Shaping a minibinder for a DinB family protein

How can a small protein satisfy a surface where histidines and glutamines sit among greasy side chains? Covering nonpolar groups is generally favorable, but polar groups stripped of water need new partners. This is the problem our 63-residue minibinder faces on a DinB family protein from Persicobacter. Every structure and binding outcome here is computed, and none is backed by experiment.

Target: MKALFEDIFQYHLQFNEMIGQQLKENNLLQGQEMQLYCHLLNAHQIWNARILHQAATPLHQLLDIDACFALNEQNHRETQEILAQRNLEQTIIYDNSTGDLFHHSLREILFHISNHHTHHRGQIAFMLRQQNVQPLPTDYIFYKRAQQSA

Starting binder: MSPQARYIIDEIEEAIQELKYEFEQHEKNPKRDDIEQFDFKFNVSFLLNKIEILLQELKAALS

The predicted pose of the binder on its target:
Amino acid sequence: MKALFEDIFQYHLQFNEMIGQQLKENNLLQGQEMQLYCHLLNAHQIWNARILHQAATPLHQLLDIDACFALNEQNHRETQEILAQRNLEQTIIYDNSTGDLFHHSLREILFHISNHHTHHRGQIAFMLRQQNVQPLPTDYIFYKRAQQSA
Amino acid sequence: MSPQARYIIDEIEEAIQELKYEFEQHEKNPKRDDIEQFDFKFNVSFLLNKIEILLQELKAALS
């Protein structure tokens, strides 16, 4: 259902911004936390490019924190446009970096992108705790609870 | 053994099972792209570091 994906990707937009702000405020822009933050944003851009049959930026591009915030917003806009214009059951055919062809429904790809964000934000939260930074709650249910108390 | 030490041991076992799963999936999926290869390498490194941290916590809980 498109409305569910729209809400899920709004959650990713907001929680990616929150994590990025924590990295910036705690001067954690030179370590593995920042590397992983760039990775989850670059991976989302690559998946959007595969869906749209467009050229992608390299996975390992280095971004400063302001570029990461901009990429997070760009990824969100592109995904919302994809959701507005395309059928969730549309087959997407794409090449991976090894030249192999794959095909999946748009729904399956969007779900994979969502899982990828959640997985890596959990890893970042663990690393923040090891740096004595209290991570903000990252689970989707906490996003929904915050909407109810607003 | 204290409930705290038992809890830490259970967490170590879970992390080892996650590590085994990562290697199993890597062996089953030979057509990995750059994203999947990054994820595998990072997940393994992350789990090894997590196990190391848990071992230090267990030592502290037993001292």

Substitutions are always in the binder, and each design is compared with the current lead, initially the starting sequence.

1. On the binder's second helix, Asp34 hydrogen-bonds to target Ser97, and Asp39 to target His39, His116 and His120. Binder Lys50 and Ile53 touch target Phe126. Does changing aspartate 34 to glutamate, aspartate 39 to serine, lysine 50 to tyrosine and isoleucine 53 to alanine improve binding? Prediction: No, a large regression. No reliable bound arrangement emerges. Losing the histidines' partner may be responsible, but four simultaneous changes obscure the cause.

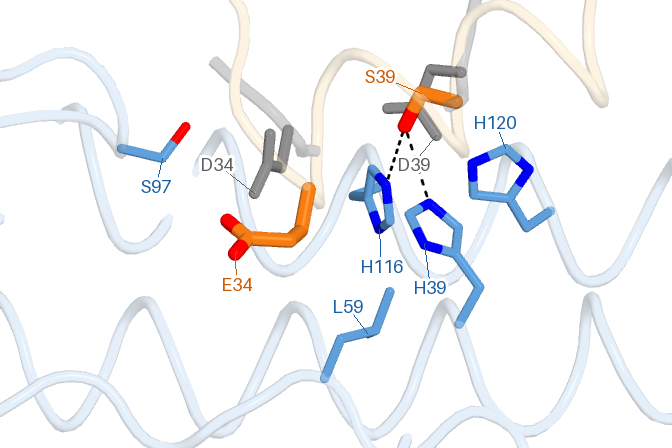
Aspartate 39 to serine and aspartate 34 to glutamate (old side chains gray, new orange), with target His39, Ser97, His116 and His120 in blue. The close-ups each come from a single predicted structure, whose polar contacts are dashed; some don't hold up in repeat predictions, and the text doesn't count them.

2. Binder Phe42, on the same helix, rests against target Leu36, Gln123 and Met127. Is changing phenylalanine 42 to isoleucine going to worsen binding? Prediction: Yes, worse. Of those partners only Leu36 remains, suggesting that the shorter side chain cannot span this patch.

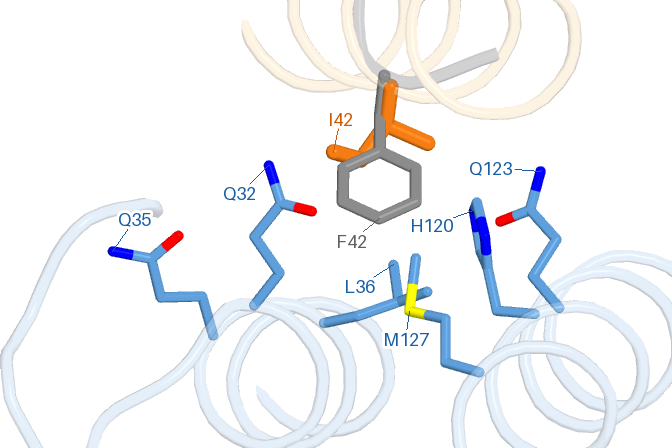
Phenylalanine 42 to isoleucine, with target Leu36, Gln123 and Met127.

3. Binder Ser45 grazes target Gln32, Phe46 meets target Gln123 and Phe126, and Ile53 meets target Phe126 and Gln130. Does changing serine 45 to glutamine, phenylalanine 46 to tyrosine and isoleucine 53 to leucine tighten the hold? Prediction: Seemingly not; the grip loosens. The tyrosine keeps both partners, the glutamine finds none, and the leucine loses target Phe126, which may contribute.

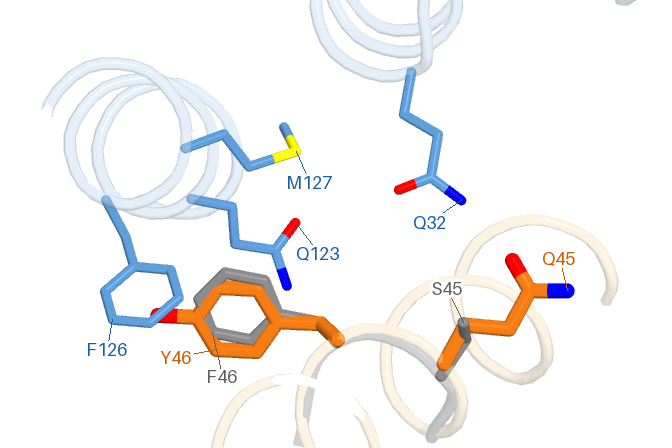
Phenylalanine 46 to tyrosine and serine 45 to glutamine, with target Gln32, Gln123 and Phe126.

4. Early in the second helix, binder Ile35 nestles against target Ala43, Ile46 and Leu59. Would you expect changing isoleucine 35 to arginine to make the design bind less or more avidly? Prediction: Far less avidly. The binder has no convincing placement, probably because a long, charged side chain suits this greasy patch poorly.

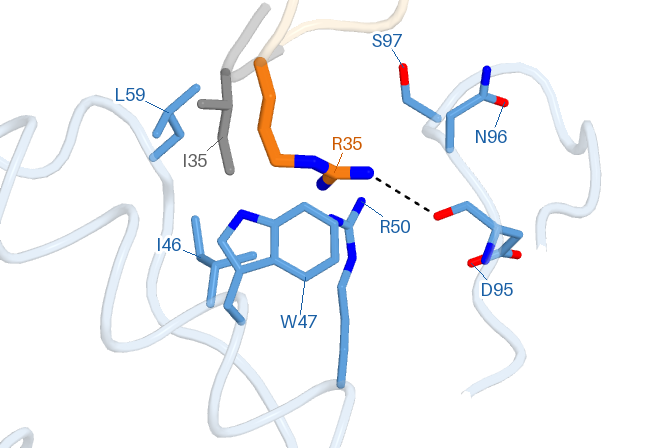
Isoleucine 35 to arginine, with target Ile46, Trp47, Arg50 and Leu59.

5. Binder Gln4, in the first helix, has no lasting target contact. Is glutamine 4 to arginine an improvement? Prediction: No; binding is about the same. The arginine also stays off the target, so despite added contacts elsewhere, the current lead stands.

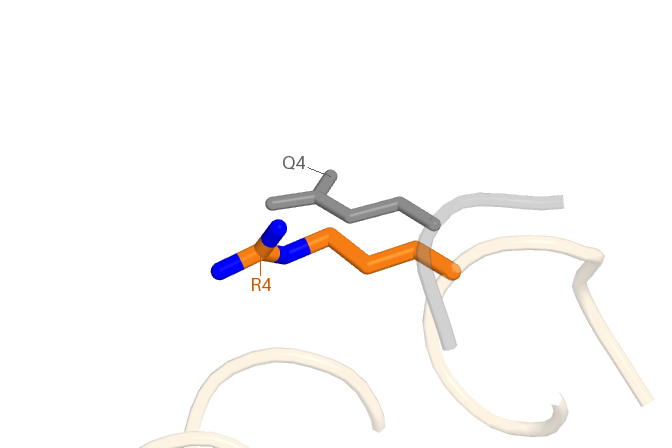
Glutamine 4 to arginine, with no target residue nearby.

6. Binder Glu36, like Gln4, lacks a steady partner, while Phe42 touches target Leu36, Gln123 and Met127. Will combining glutamine 4 to arginine, glutamate 36 to alanine and phenylalanine 42 to tryptophan worsen binding? Prediction: No, it binds better, and all three enter the current lead. The tryptophan keeps target Leu36 and Met127, reaches Gln32 and Gln35, and hydrogen-bonds to Gln123. Its larger ring plausibly helps, though its contribution is not isolated.

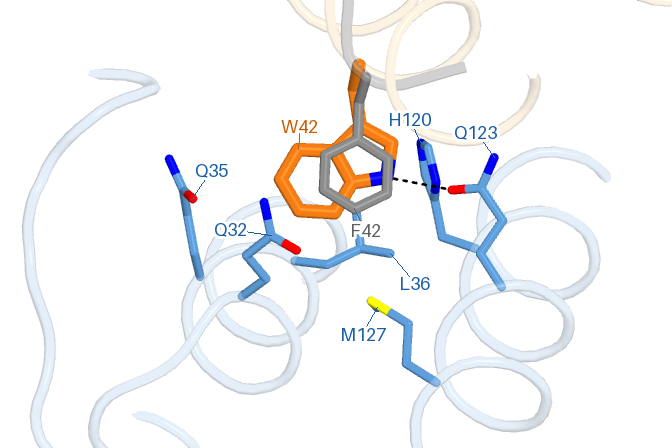
Phenylalanine 42 to tryptophan, with target Gln32, Gln35, Leu36 and Gln123.

7. Binder Ile35 covers the greasy patch, now including target Trp47, and Phe38 touches target His39, Leu59 and His60. Binder Asp39 holds the three histidines, and Ile53 meets target Phe126 and Gln130. Does changing isoleucine 35 to histidine, phenylalanine 38 to tyrosine, aspartate 39 to asparagine and isoleucine 53 to alanine tighten the grip? Prediction: Seemingly not; it loosens greatly. No dependable complex appears, perhaps because nonpolar packing and a charged partner are sacrificed together.

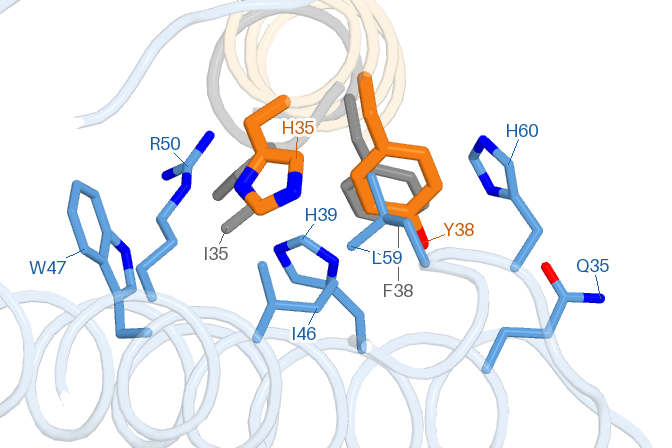
Isoleucine 35 to histidine and phenylalanine 38 to tyrosine, with target His39, Ile46, Leu59 and His60.

8. Consider binder Asp39 alone, hydrogen-bonded to target His39, His116 and His120. With aspartate 39 to isoleucine, does the design bind less or more avidly? Prediction: Far less avidly. Its placement becomes uncertain. A hydrocarbon side chain cannot hydrogen-bond, so it presumably leaves the histidines unsatisfied.

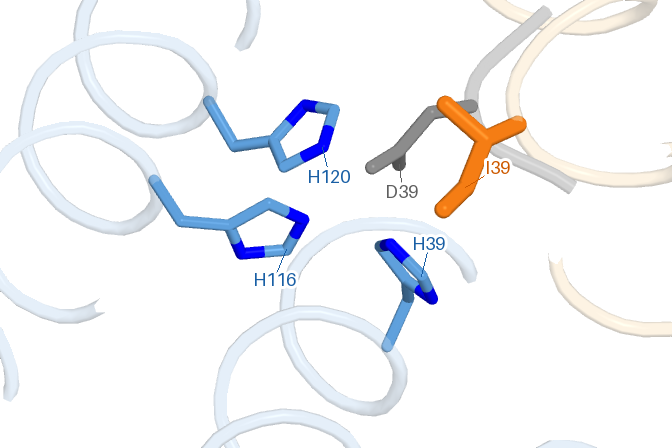
Aspartate 39 to isoleucine, overlaid on the earlier design's pose, with target His39, His116 and His120.

9. Binder loop residue Arg32 makes a backbone hydrogen bond with target Asn96, and Asn43 bonds to target His119 and Gln123. Binder Trp42 covers the patch around target Leu36, and Ile53 touches target Phe126 and Gln130. Does changing arginine 32 to glycine, tryptophan 42 to phenylalanine, asparagine 43 to aspartate and isoleucine 53 to serine improve binding? Prediction: No, a regression. The aspartate keeps both bonds and the serine bonds to target Gln130, but the glycine only brushes target Asn96. Reduced packing at binder positions 42 and 53 may add to the cost.

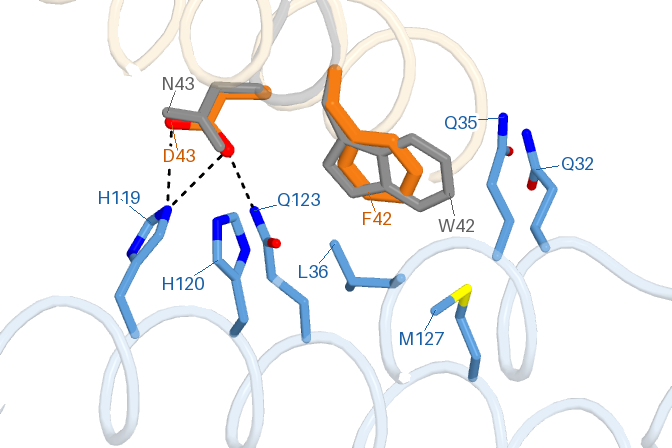
Tryptophan 42 to phenylalanine and asparagine 43 to aspartate, with target Leu36, His119 and Gln123.

10. Binder Asp33, in the loop, forms a salt bridge with target Arg50, while Ile35 covers the greasy patch and Asn43 bonds to target His119 and Gln123. Is changing aspartate 33 to glutamate, isoleucine 35 to aspartate and asparagine 43 to serine going to worsen binding? Prediction: Yes, far worse. No trustworthy complex results. Charge in the greasy patch is again a suspect, though the other substitutions may matter.

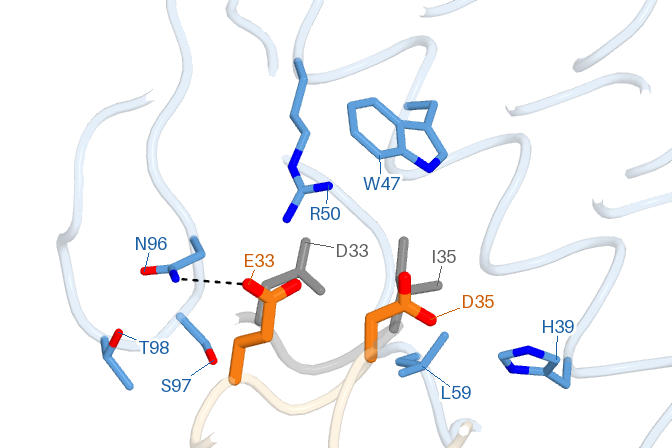
Isoleucine 35 to aspartate and aspartate 33 to glutamate, with target Trp47, Arg50 and Leu59.

11. Binder Pro3 and Glu18 in the first helix and Gln37 in the second lack steady target contacts, whereas Trp42 spreads around target Leu36. Does changing proline 3 to alanine, glutamate 18 to aspartate, glutamine 37 to glutamate and tryptophan 42 to phenylalanine tighten the hold? Prediction: Seemingly not; the grip stays similar, and the current lead remains. Phenylalanine touches target Leu36, Gln123 and Met127, suggesting that either ring serves and cautioning us against crediting tryptophan alone for design 6.

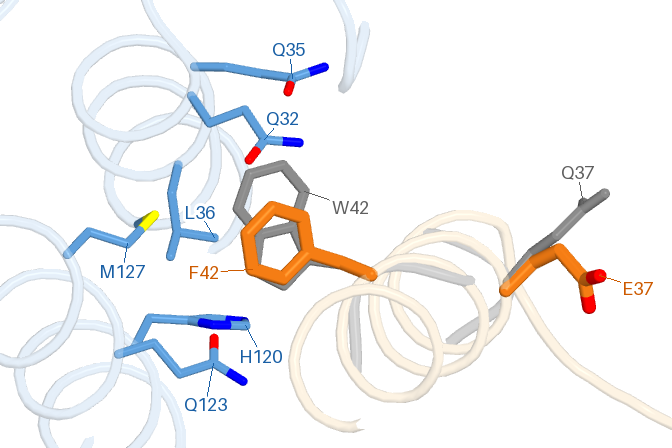
Tryptophan 42 to phenylalanine and glutamine 37 to glutamate, with target Leu36, Gln123 and Met127.

12. Binder Phe46 lies against target Gln123 and Phe126. Can you tell whether the phenylalanine 46 to histidine design binds less or more avidly? Prediction: Less avidly. Both contacts survive, so they do not explain the loss. A smaller, more polar ring may simply pack less favorably.

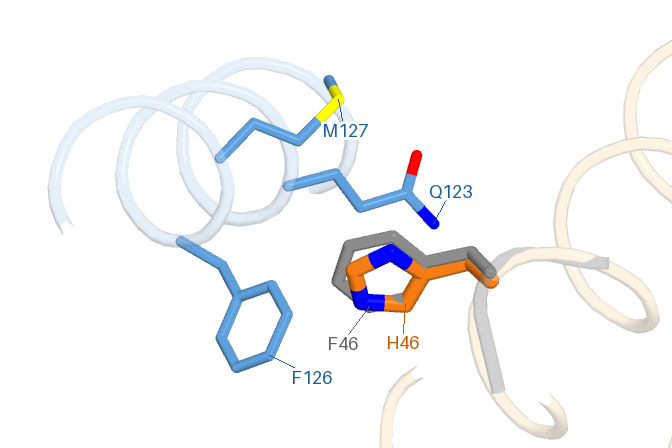
Phenylalanine 46 to histidine, with target Gln123, Phe126 and Met127.

13. Binder Arg32 bonds to target Asn96, Asp39 to the three histidines, and Lys50 leans on target Phe126. Does changing arginine 32 to tyrosine, aspartate 39 to lysine and lysine 50 to glutamate improve binding? Prediction: No, a large regression. The binder cannot be placed reliably. Reversing the charge facing the histidines is a likely, though not isolated, cause.

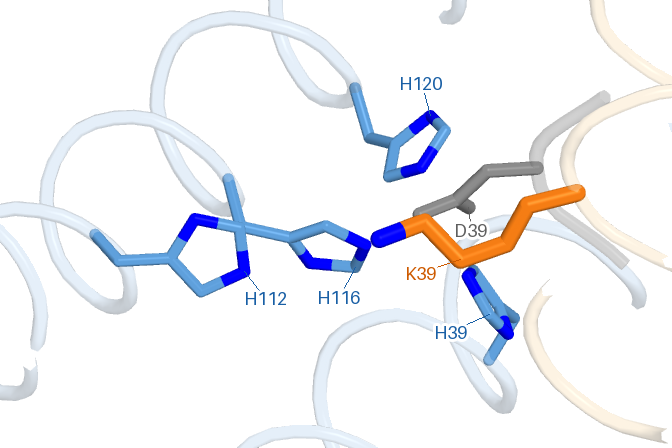
Aspartate 39 to lysine, overlaid on the earlier design's pose, with target His39, His112, His116 and His120.

14. Binder Phe38, on the second helix, touches target His39, Leu59 and His60. Is phenylalanine 38 to tryptophan going to make binding worse? Prediction: No, better, and this becomes the current lead. Tryptophan keeps those partners, adds target Leu36 and hydrogen-bonds to His60. Its broader surface and ring NH probably account for the gain.

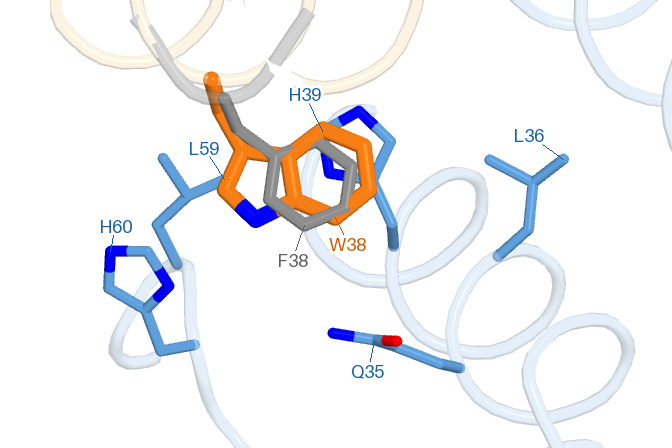
Phenylalanine 38 to tryptophan, with target Leu36, His39, Leu59 and His60.

15. Binder Asp39 still bonds to target His39, His116 and His120. Does the aspartate 39 to proline design hold on more tightly? Prediction: Seemingly not; its grip loosens drastically. No credible bound structure emerges. Proline removes the carboxylate and may also distort the helix.

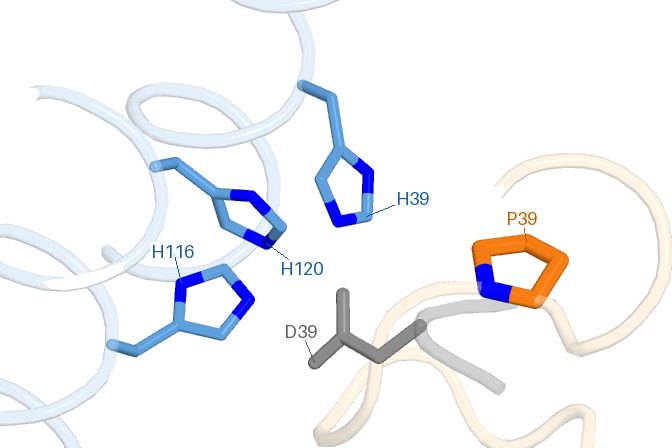
Aspartate 39 to proline, with target His39, His116 and His120.

16. Binder His26 in the first helix and Gln37 and Leu47 in the second have no steady target partners, while Arg32 has its backbone bond with target Asn96. With histidine 26 to lysine, arginine 32 to methionine, glutamine 37 to glutamate and leucine 47 to aspartate, does the design bind less or more avidly? Prediction: More avidly, and all four join the current lead. Methionine keeps the backbone bond, and the other three remain out of contact. Binder Lys31, Asp33 and Asn43 gain packing against target Phe102, Arg50 and His119 respectively, while binder Asp34 loses target Asn96 and Ser97. The loop may be resettling, but the contacts single out no substitution.

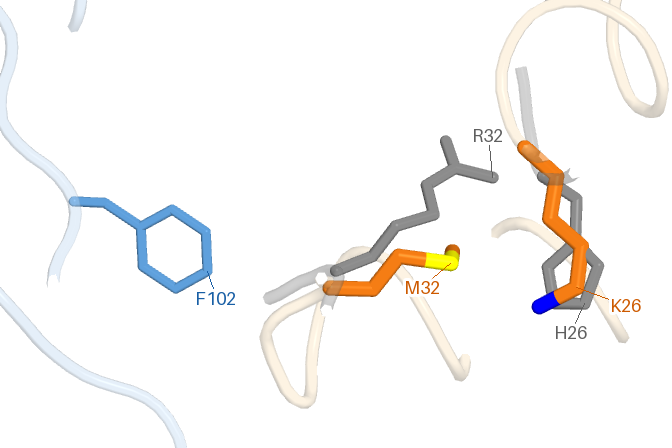
Arginine 32 to methionine and histidine 26 to lysine, with target Phe102.

17. Binder Tyr21, in the first helix, makes no lasting target contact. Does tyrosine 21 to lysine improve binding? Prediction: No; it is neither clearly better nor worse, and the current lead stays. Lysine finds no partner either, consistent with a position outside the interface.

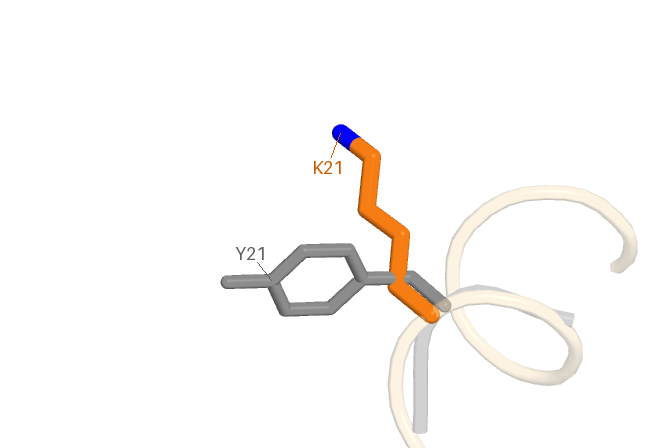
Tyrosine 21 to lysine, with no target residue nearby.

The best overall is design 16, which also carries the substitutions of designs 6 and 14 and is predicted to bind far better than the start.

Final binder: MSPRARYIIDEIEEAIQELKYEFEQKEKNPKMDDIAEWDFKWNVSFDLNKIEILLQELKAALS

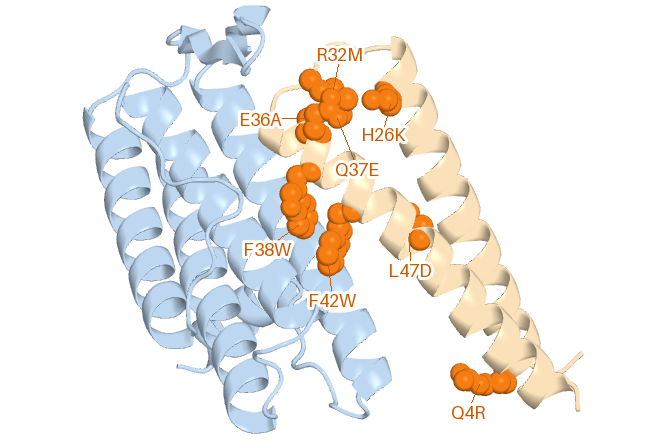
The final complex, with the target pale blue, the binder pale orange and side chains that differ from the start as orange spheres.

What, then, does this target want? The predictions favor a binder helix presenting Asp39 to target His39, His116 and His120, and nonpolar Ile35 to target Ala43, Ile46, Trp47 and Leu59. Every design that replaces either fares far worse. They also favor aromatic rings on the binder: tryptophan at 38, tryptophan or phenylalanine at 42, and phenylalanine at 46.

Supporting contacts, never tested singly, come from binder Asp33 pairing with target Arg50, binder Asn43 bonding to target His119 and Gln123, and binder Lys50 and Ile53 resting on target Phe126. The predictions are indifferent to the single substitutions tried in the first helix, but argue against charge at binder position 35, losing the carboxylate at 39, or smaller or more polar replacements for the rings at 42 and 46, such as isoleucine and histidine respectively.